# Tuning a minibinder against a Xanthomonadaceae STAS domain

Target, a STAS domain-containing protein from Xanthomonadaceae: MDTVTLQSDLGIESSAGLKDMLATHVAVDAPLAVDGAGVQRVHTASLQVLAAWWQARTLHARETRWAEIGEPLRAAVRTLGLDSALAITDAPAHPTSPMERTP

Starting minibinder, 91 residues: SSKKEILLSILIQFDFEVTILSTLAKEDGEESKEKKKAIKELKKRLEKITKMIENGESYEKIKKKFKELAKIMEDNGVSLSNFVFYRAFFN

The target site is largely helical, with hydrophobic residues such as Val26, Val49, Trp53 and Leu82 among polar ones such as Lys19, Gln48 and Arg62. The binder meets it mainly through helix 1, helix 4 and their adjoining loops. All structures and binding outcomes here are computed, and none has been measured.

Each round mutates the incumbent, the best design so far, and is judged against it.

## Round 1: Asp15→Asn, Leu24→Met

In helix 1, Asp15 forms a salt bridge with target Lys19, while Leu24 rests against target Ala27 and His60. The pair is predicted to impair binding and is dropped. No reliable pose emerges, so losing the bridging charge is only a possible explanation.

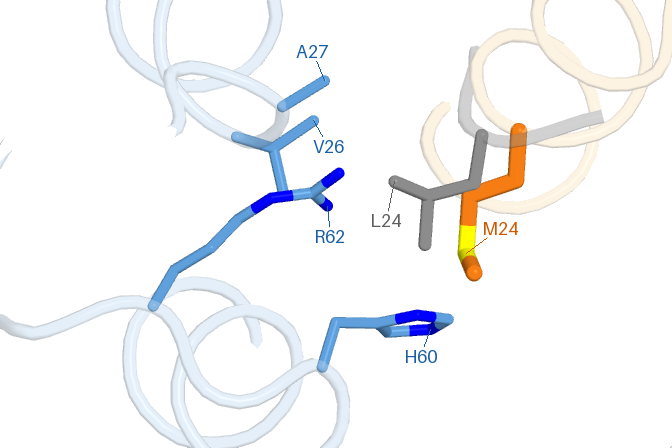
Leu24→Met near target Ala27 and His60, with the variant overlaid on the earlier pose (old side chain gray, new orange, target residues blue). Only one of the repeated predictions is pictured each time, with dashes for its possible hydrogen bonds; the text goes by what most predictions agree on, which may be fewer bonds.

## Round 2: Ser9→Met, Ile20→Met, Thr23→Phe

Along helix 1, Ser9 grazes target His43 and Ala45, Ile20 meets target Ala52 and Ala56, and Thr23 meets target Val26. This variant is expected to be a weaker binder, and the starting design stays. Its pose is again uncertain; the longer side chains might crowd the interface.

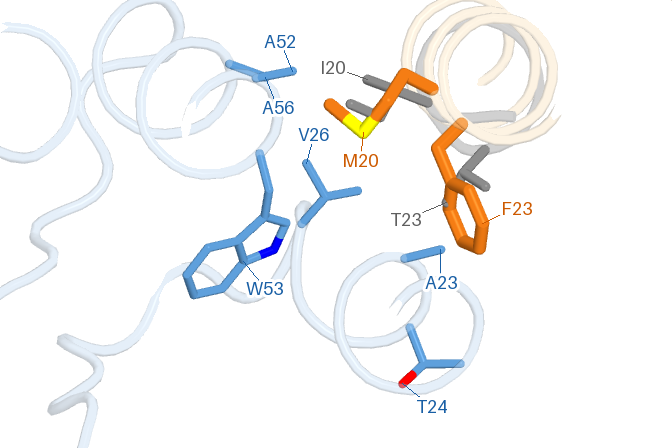
Ile20→Met and Thr23→Phe beside target Val26, Ala52 and Ala56.

## Round 3: Phe85→Leu

Phe85, in helix 4, lies against target Thr44. The mutation is predicted to boost binding greatly and becomes the incumbent. Leucine still meets Thr44 and adds packing and a backbone hydrogen bond with target Gln48. A smaller hydrophobic side chain probably lets the helix settle closer.

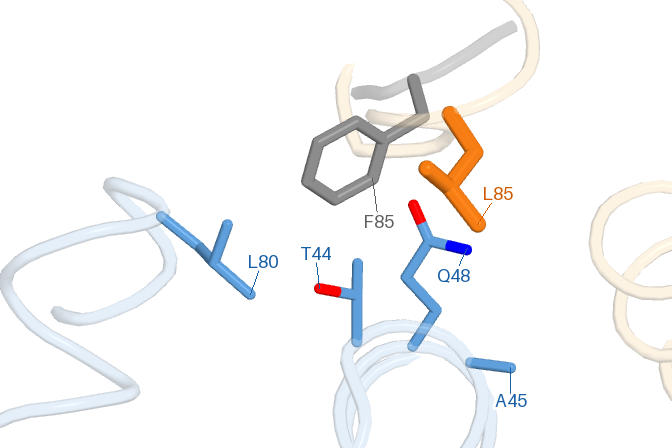
Phe85→Leu with target Thr44 and Gln48.

## Round 4: Val84→Ile, Leu85→Glu

Both helix 4 residues hydrogen-bond to target Gln48 through their backbones. Val84 also touches target Leu82, and Leu85 touches Thr44 and Gln48. The combination is predicted to be harmful and is discarded. The hydrogen bonds survive, and packing against Gln48 passes from position 85 to Ile84. Partly burying glutamate's charge may be the cost.

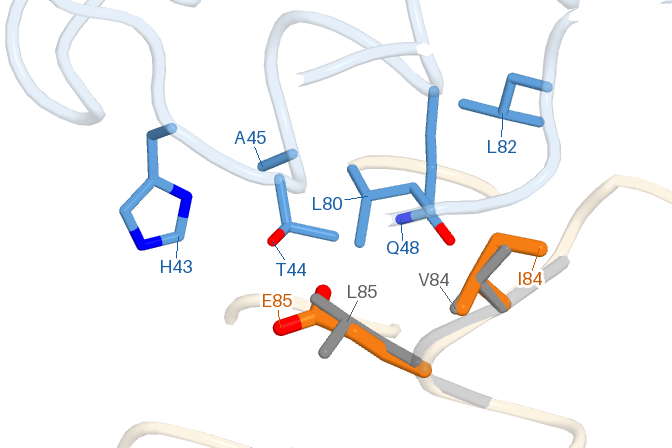
Leu85→Glu and Val84→Ile near target Thr44, Gln48 and Leu82.

## Round 5: Thr23→Ile, Asp28→Lys

Thr23 contacts target Val26, whereas Asp28, in the following loop, has no stable partner. Together the mutations are predicted to improve binding, and both are kept. Ile23 spans target Ala23 and Val26, while Lys28 stays free. Binder Glu27 gains a salt bridge with target Arg62, and Leu24 loses touch with Val26. Better hydrophobic coverage and the new bridge could both contribute, so neither mutation earns sole credit.

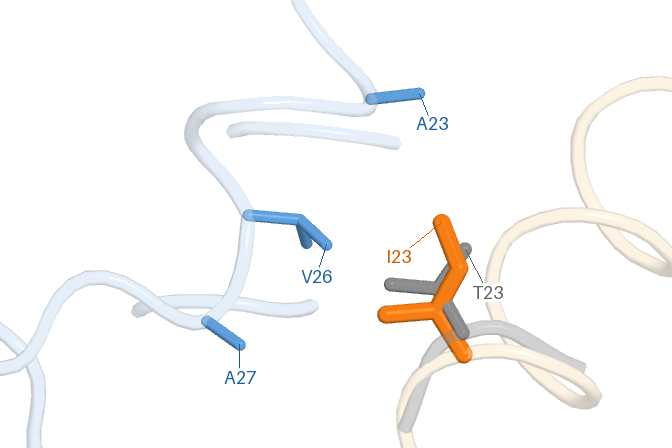
Thr23→Ile beside target Ala23, Val26 and Ala27.

## Round 6: Val84→Thr

Val84 combines its backbone bond to target Gln48 with packing against target Leu82. Threonine is predicted to diminish binding, so valine remains. The bond persists, but the Leu82 contact disappears. Since the two side chains share a shape, the polar hydroxyl is the likely problem.

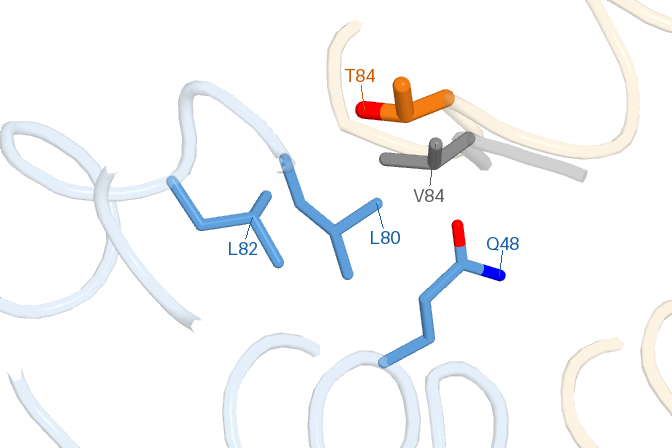
Val84→Thr with target Gln48, Leu80 and Leu82.

## Round 7: Glu17→Gln, Leu85→Ala

Glu17, in helix 1, brushes target Ala52; Leu85 sits on target Thr44 and bonds to Gln48. The pair is predicted to be very damaging and is rejected. Gln17 still brushes Ala52. Ala85 keeps the backbone bond but leaves Thr44, and binder Gln13 loses its hydrogen bond to Gln48. Alanine is probably too short, though Gln17 may share the blame.

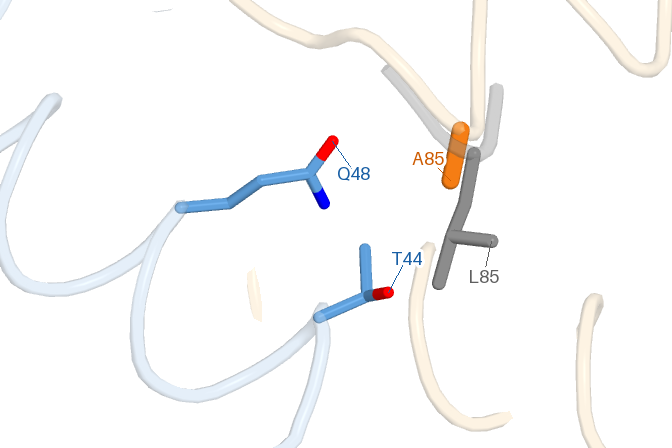
Leu85→Ala near target Thr44 and Gln48.

## Round 8: Ile10→Val, Lys64→Glu, Ala88→Gln

These residues, in helices 1, 3 and 4 respectively, make no lasting contact with the target. The mutations are predicted to be tolerated without benefit, leaving the incumbent in place. Their new side chains also stay clear, which plausibly explains the indifference.

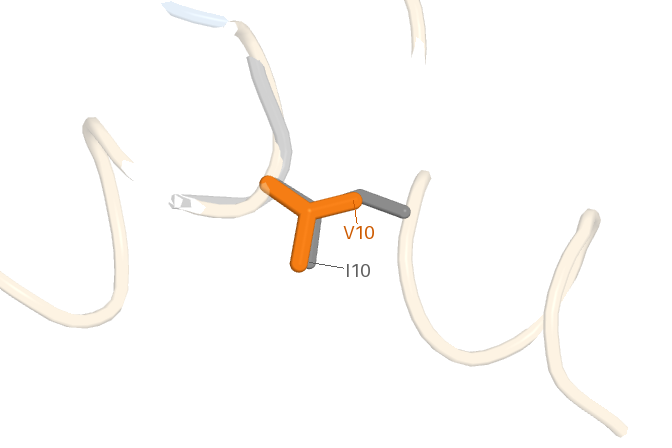
Ile10→Val, with no target residue close enough to draw.

## Round 9: Phe83→Ile

Phe83, in the loop before helix 4, only skims target Gln48. The variant is expected to be a much weaker binder and is set aside. Ile83 skims Gln48 too, but binder Asn82 loses contact with target Leu82. Direct contacts hardly explain so large an effect; the ring may support the loop's shape.

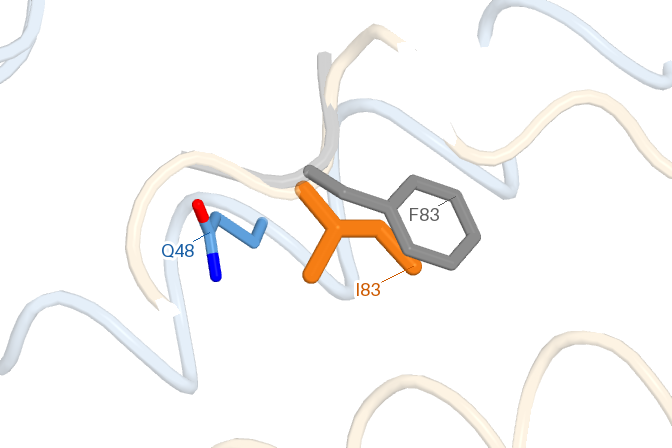
Phe83→Ile beside target Gln48.

## Round 10: Phe16→Asn, Phe83→Tyr, Val84→Ile

Phe16, in helix 1, nestles among target Lys19, Val49, Ala52 and Trp53. Phe83 skims target Gln48, and Val84 engages Gln48 and Leu82. The trio is predicted to impair binding and is not retained.

Asn16 hydrogen-bonds to Val49's backbone but abandons Ala52 and Trp53, and neighboring helix 1 contacts shift. Tyr83 remains peripheral, while Ile84 extends its packing to target Gln48 and Leu80. These additions apparently cannot replace an aromatic ring in a hydrophobic pocket.

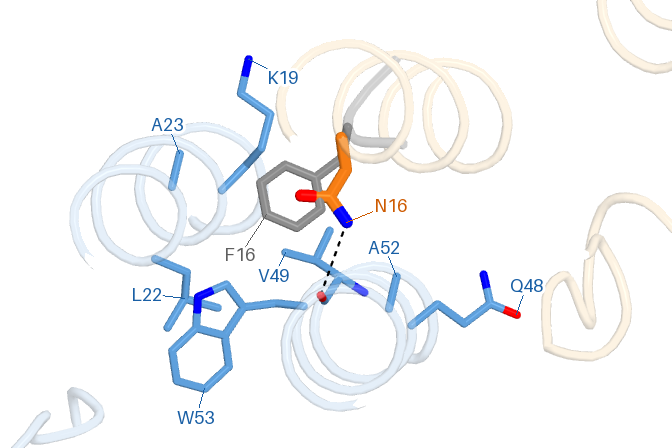
Phe16→Asn among target Lys19, Val49, Ala52 and Trp53.

## Round 11: Asp15→Asn, Leu24→Val, Glu27→Gln

Asp15 and Glu27 form salt bridges with target Lys19 and Arg62 respectively, and Leu24 touches target His60. The set is predicted to diminish binding sharply and is discarded. Asn15 loses its partner, Gln27 turns to packing and hydrogen-bonding with target Ala27, and Val24 still reaches His60. Neutralizing both acids is the likeliest cause.

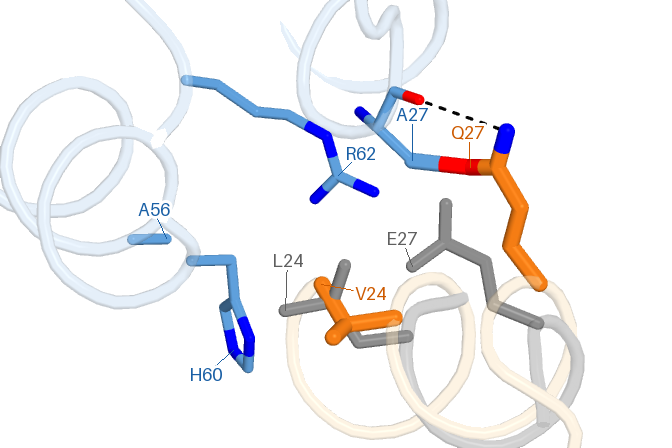
Leu24→Val and Glu27→Gln near target Ala27, His60 and Arg62.

## Round 12: Val84→Ile

Val84, which engages target Gln48 and Leu82, now changes alone. Isoleucine is predicted to be harmless but no better, so the incumbent stands. It preserves valine's contacts and adds packing against Gln48. This suggests that the accompanying mutations caused the losses in rounds 4 and 10.

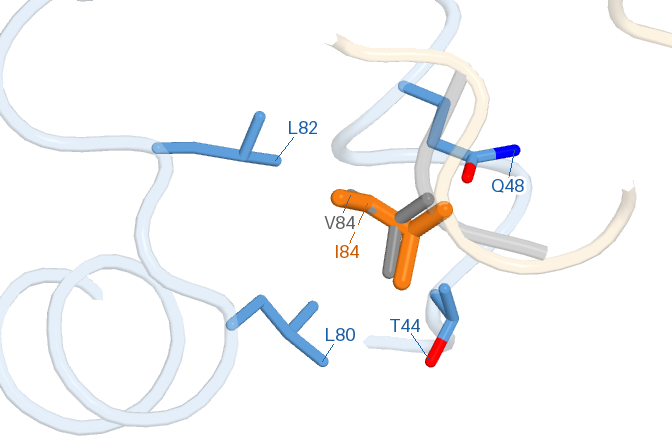
Val84→Ile with target Gln48, Leu80 and Leu82.

## Round 13: Ile12→Val, Ile20→Val, Leu24→Met

Binder Ile12 touches target Ile12, Ser15 and Lys19; Ile20 covers target Ala52 and Ala56; Leu24 meets target His60. The combination is predicted to be very harmful and is dropped. Val12 retains only Lys19, Val20 shifts to target Val26, and Met24 adds target Val26 and Ala27. Despite new contacts elsewhere, shortening the isoleucines probably loosens the fit of helix 1.

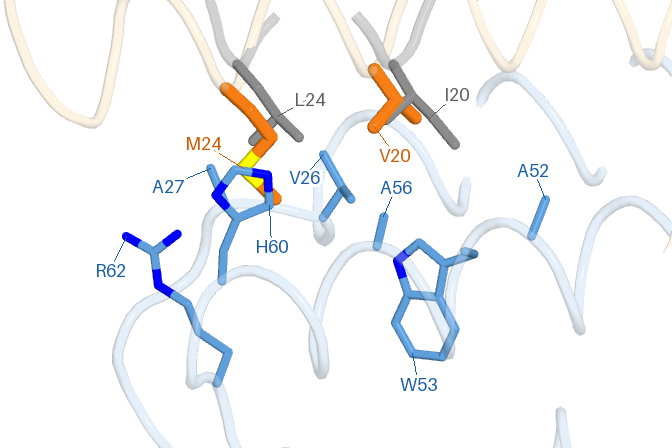
Leu24→Met and Ile20→Val near target Val26, Ala52, Ala56 and His60.

## Round 14: Glu27→Ala

Glu27 reaches from its loop to pair with target Arg62. Alanine is predicted to be damaging, so glutamate stays. The salt bridge vanishes and the new side chain merely grazes target Ala27. Binder Leu24 picks up target Val26 and Ala27, evidently too little to replace the charge pair.

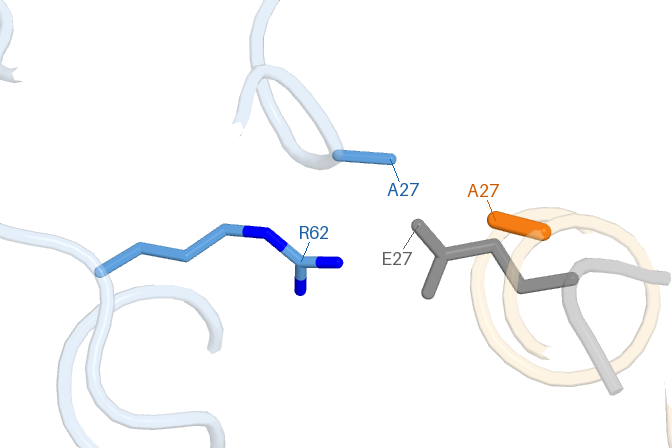
Glu27→Ala beside target Ala27 and Arg62.

## Round 15: Val84→Ala

Val84 offers its side chain to target Leu82 and its backbone to Gln48. This variant is expected to be a weaker binder and is rejected. Like threonine, alanine keeps the hydrogen bond and loses Leu82, although binder Glu17 gains contact with target Ala52. Position 84 seems to need both hydrophobicity and at least valine's bulk.

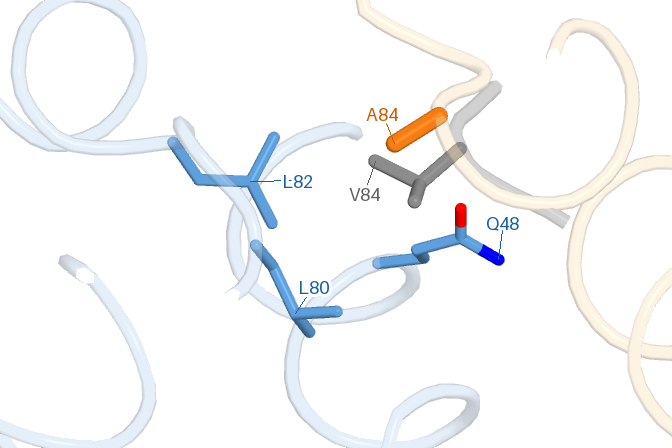
Val84→Ala with target Gln48, Leu80 and Leu82.

## Round 16: Ser9→Ile, Phe16→Asn

Ser9 lightly touches target Ile12, His43 and Ala45, while Phe16 fills the pocket by target Trp53. The pair is predicted to impair binding severely and is not kept. Ile9 settles against His43 and Ala45, but Asn16 again leaves target Ala52 and Trp53. Binder Ile12 and Ile20 lose packing, and Val84 loses its bond to target Gln48. Removing the ring probably unsettles the interface, perhaps compounded by Ile9.

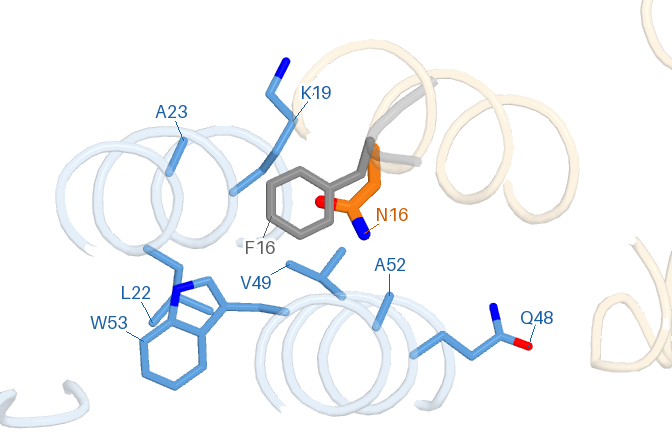
Phe16→Asn near target Val49, Ala52 and Trp53.

## Round 17: Leu8→Glu, Gln13→Val, Val84→Ile

In helix 1, Leu8 has no steady partner, and Gln13 packs against and hydrogen-bonds to target Gln48. Val84 engages target Gln48 and Leu82. The trio is predicted to be advantageous and becomes the incumbent.

Glu8 stays free, while Val13 trades the hydrogen bond for packing across target Ala45 and Gln48. Binder Ile12 gains a backbone bond to target Lys19, Phe16 reaches target Leu22, and Ile20 reaches target Trp53. Ile84 keeps its Gln48 bond, though it and Asn82 lose target Leu82. Because Val84→Ile alone was neutral, the helix 1 mutations probably help by reseating that helix, but their roles cannot be separated.

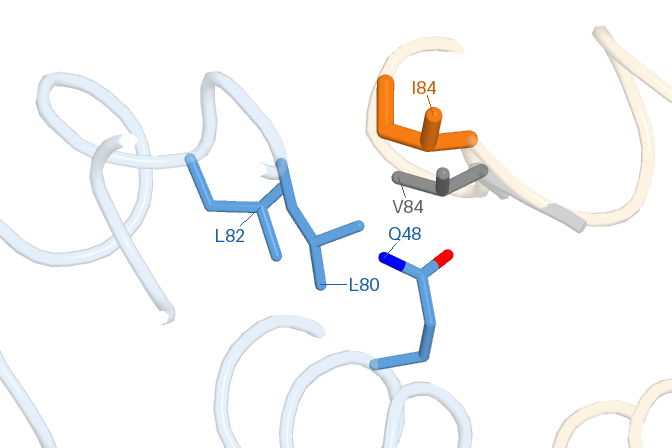
Val84→Ile near target Gln48, Leu80 and Leu82.

## The resulting design

The best design comes from round 17: SSKKEILESILIVFDFEVTILSILAKEKGEESKEKKKAIKELKKRLEKITKMIENGESYEKIKKKFKELAKIMEDNGVSLSNFILYRAFFN

It carries Leu8→Glu, Gln13→Val, Thr23→Ile, Asp28→Lys, Val84→Ile and Phe85→Leu. Its interface is modelled confidently, and it is expected to be a much stronger binder than the starting design.

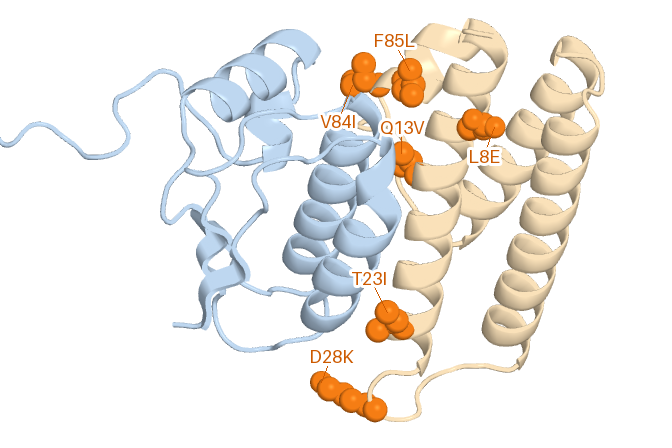
The final complex, with the target pale blue, the binder pale orange and the mutated side chains as orange spheres.

## What this target wants

The predictions favor a hydrophobic face on binder helix 1: aromatic Phe16 against target Val49, Ala52 and Trp53, flanked by isoleucines at 12, 20 and 23, with valine at 13 and leucine at 24. Acids at binder positions 15 and 27 complement target Lys19 and Arg62. Much of this evidence comes from combined mutations, though Glu27's value shows in isolation.

Around helix 4, the predictions favor phenylalanine at 83, valine or isoleucine at 84, and leucine at 85 against target Thr44, with the backbones of binder residues 82 and 84 bonding to target Gln48. They argue against neutralizing the acids, shrinking the helix 1 anchors, making position 84 polar or tiny, and giving position 85 an aromatic ring or, probably, a charged or very short side chain.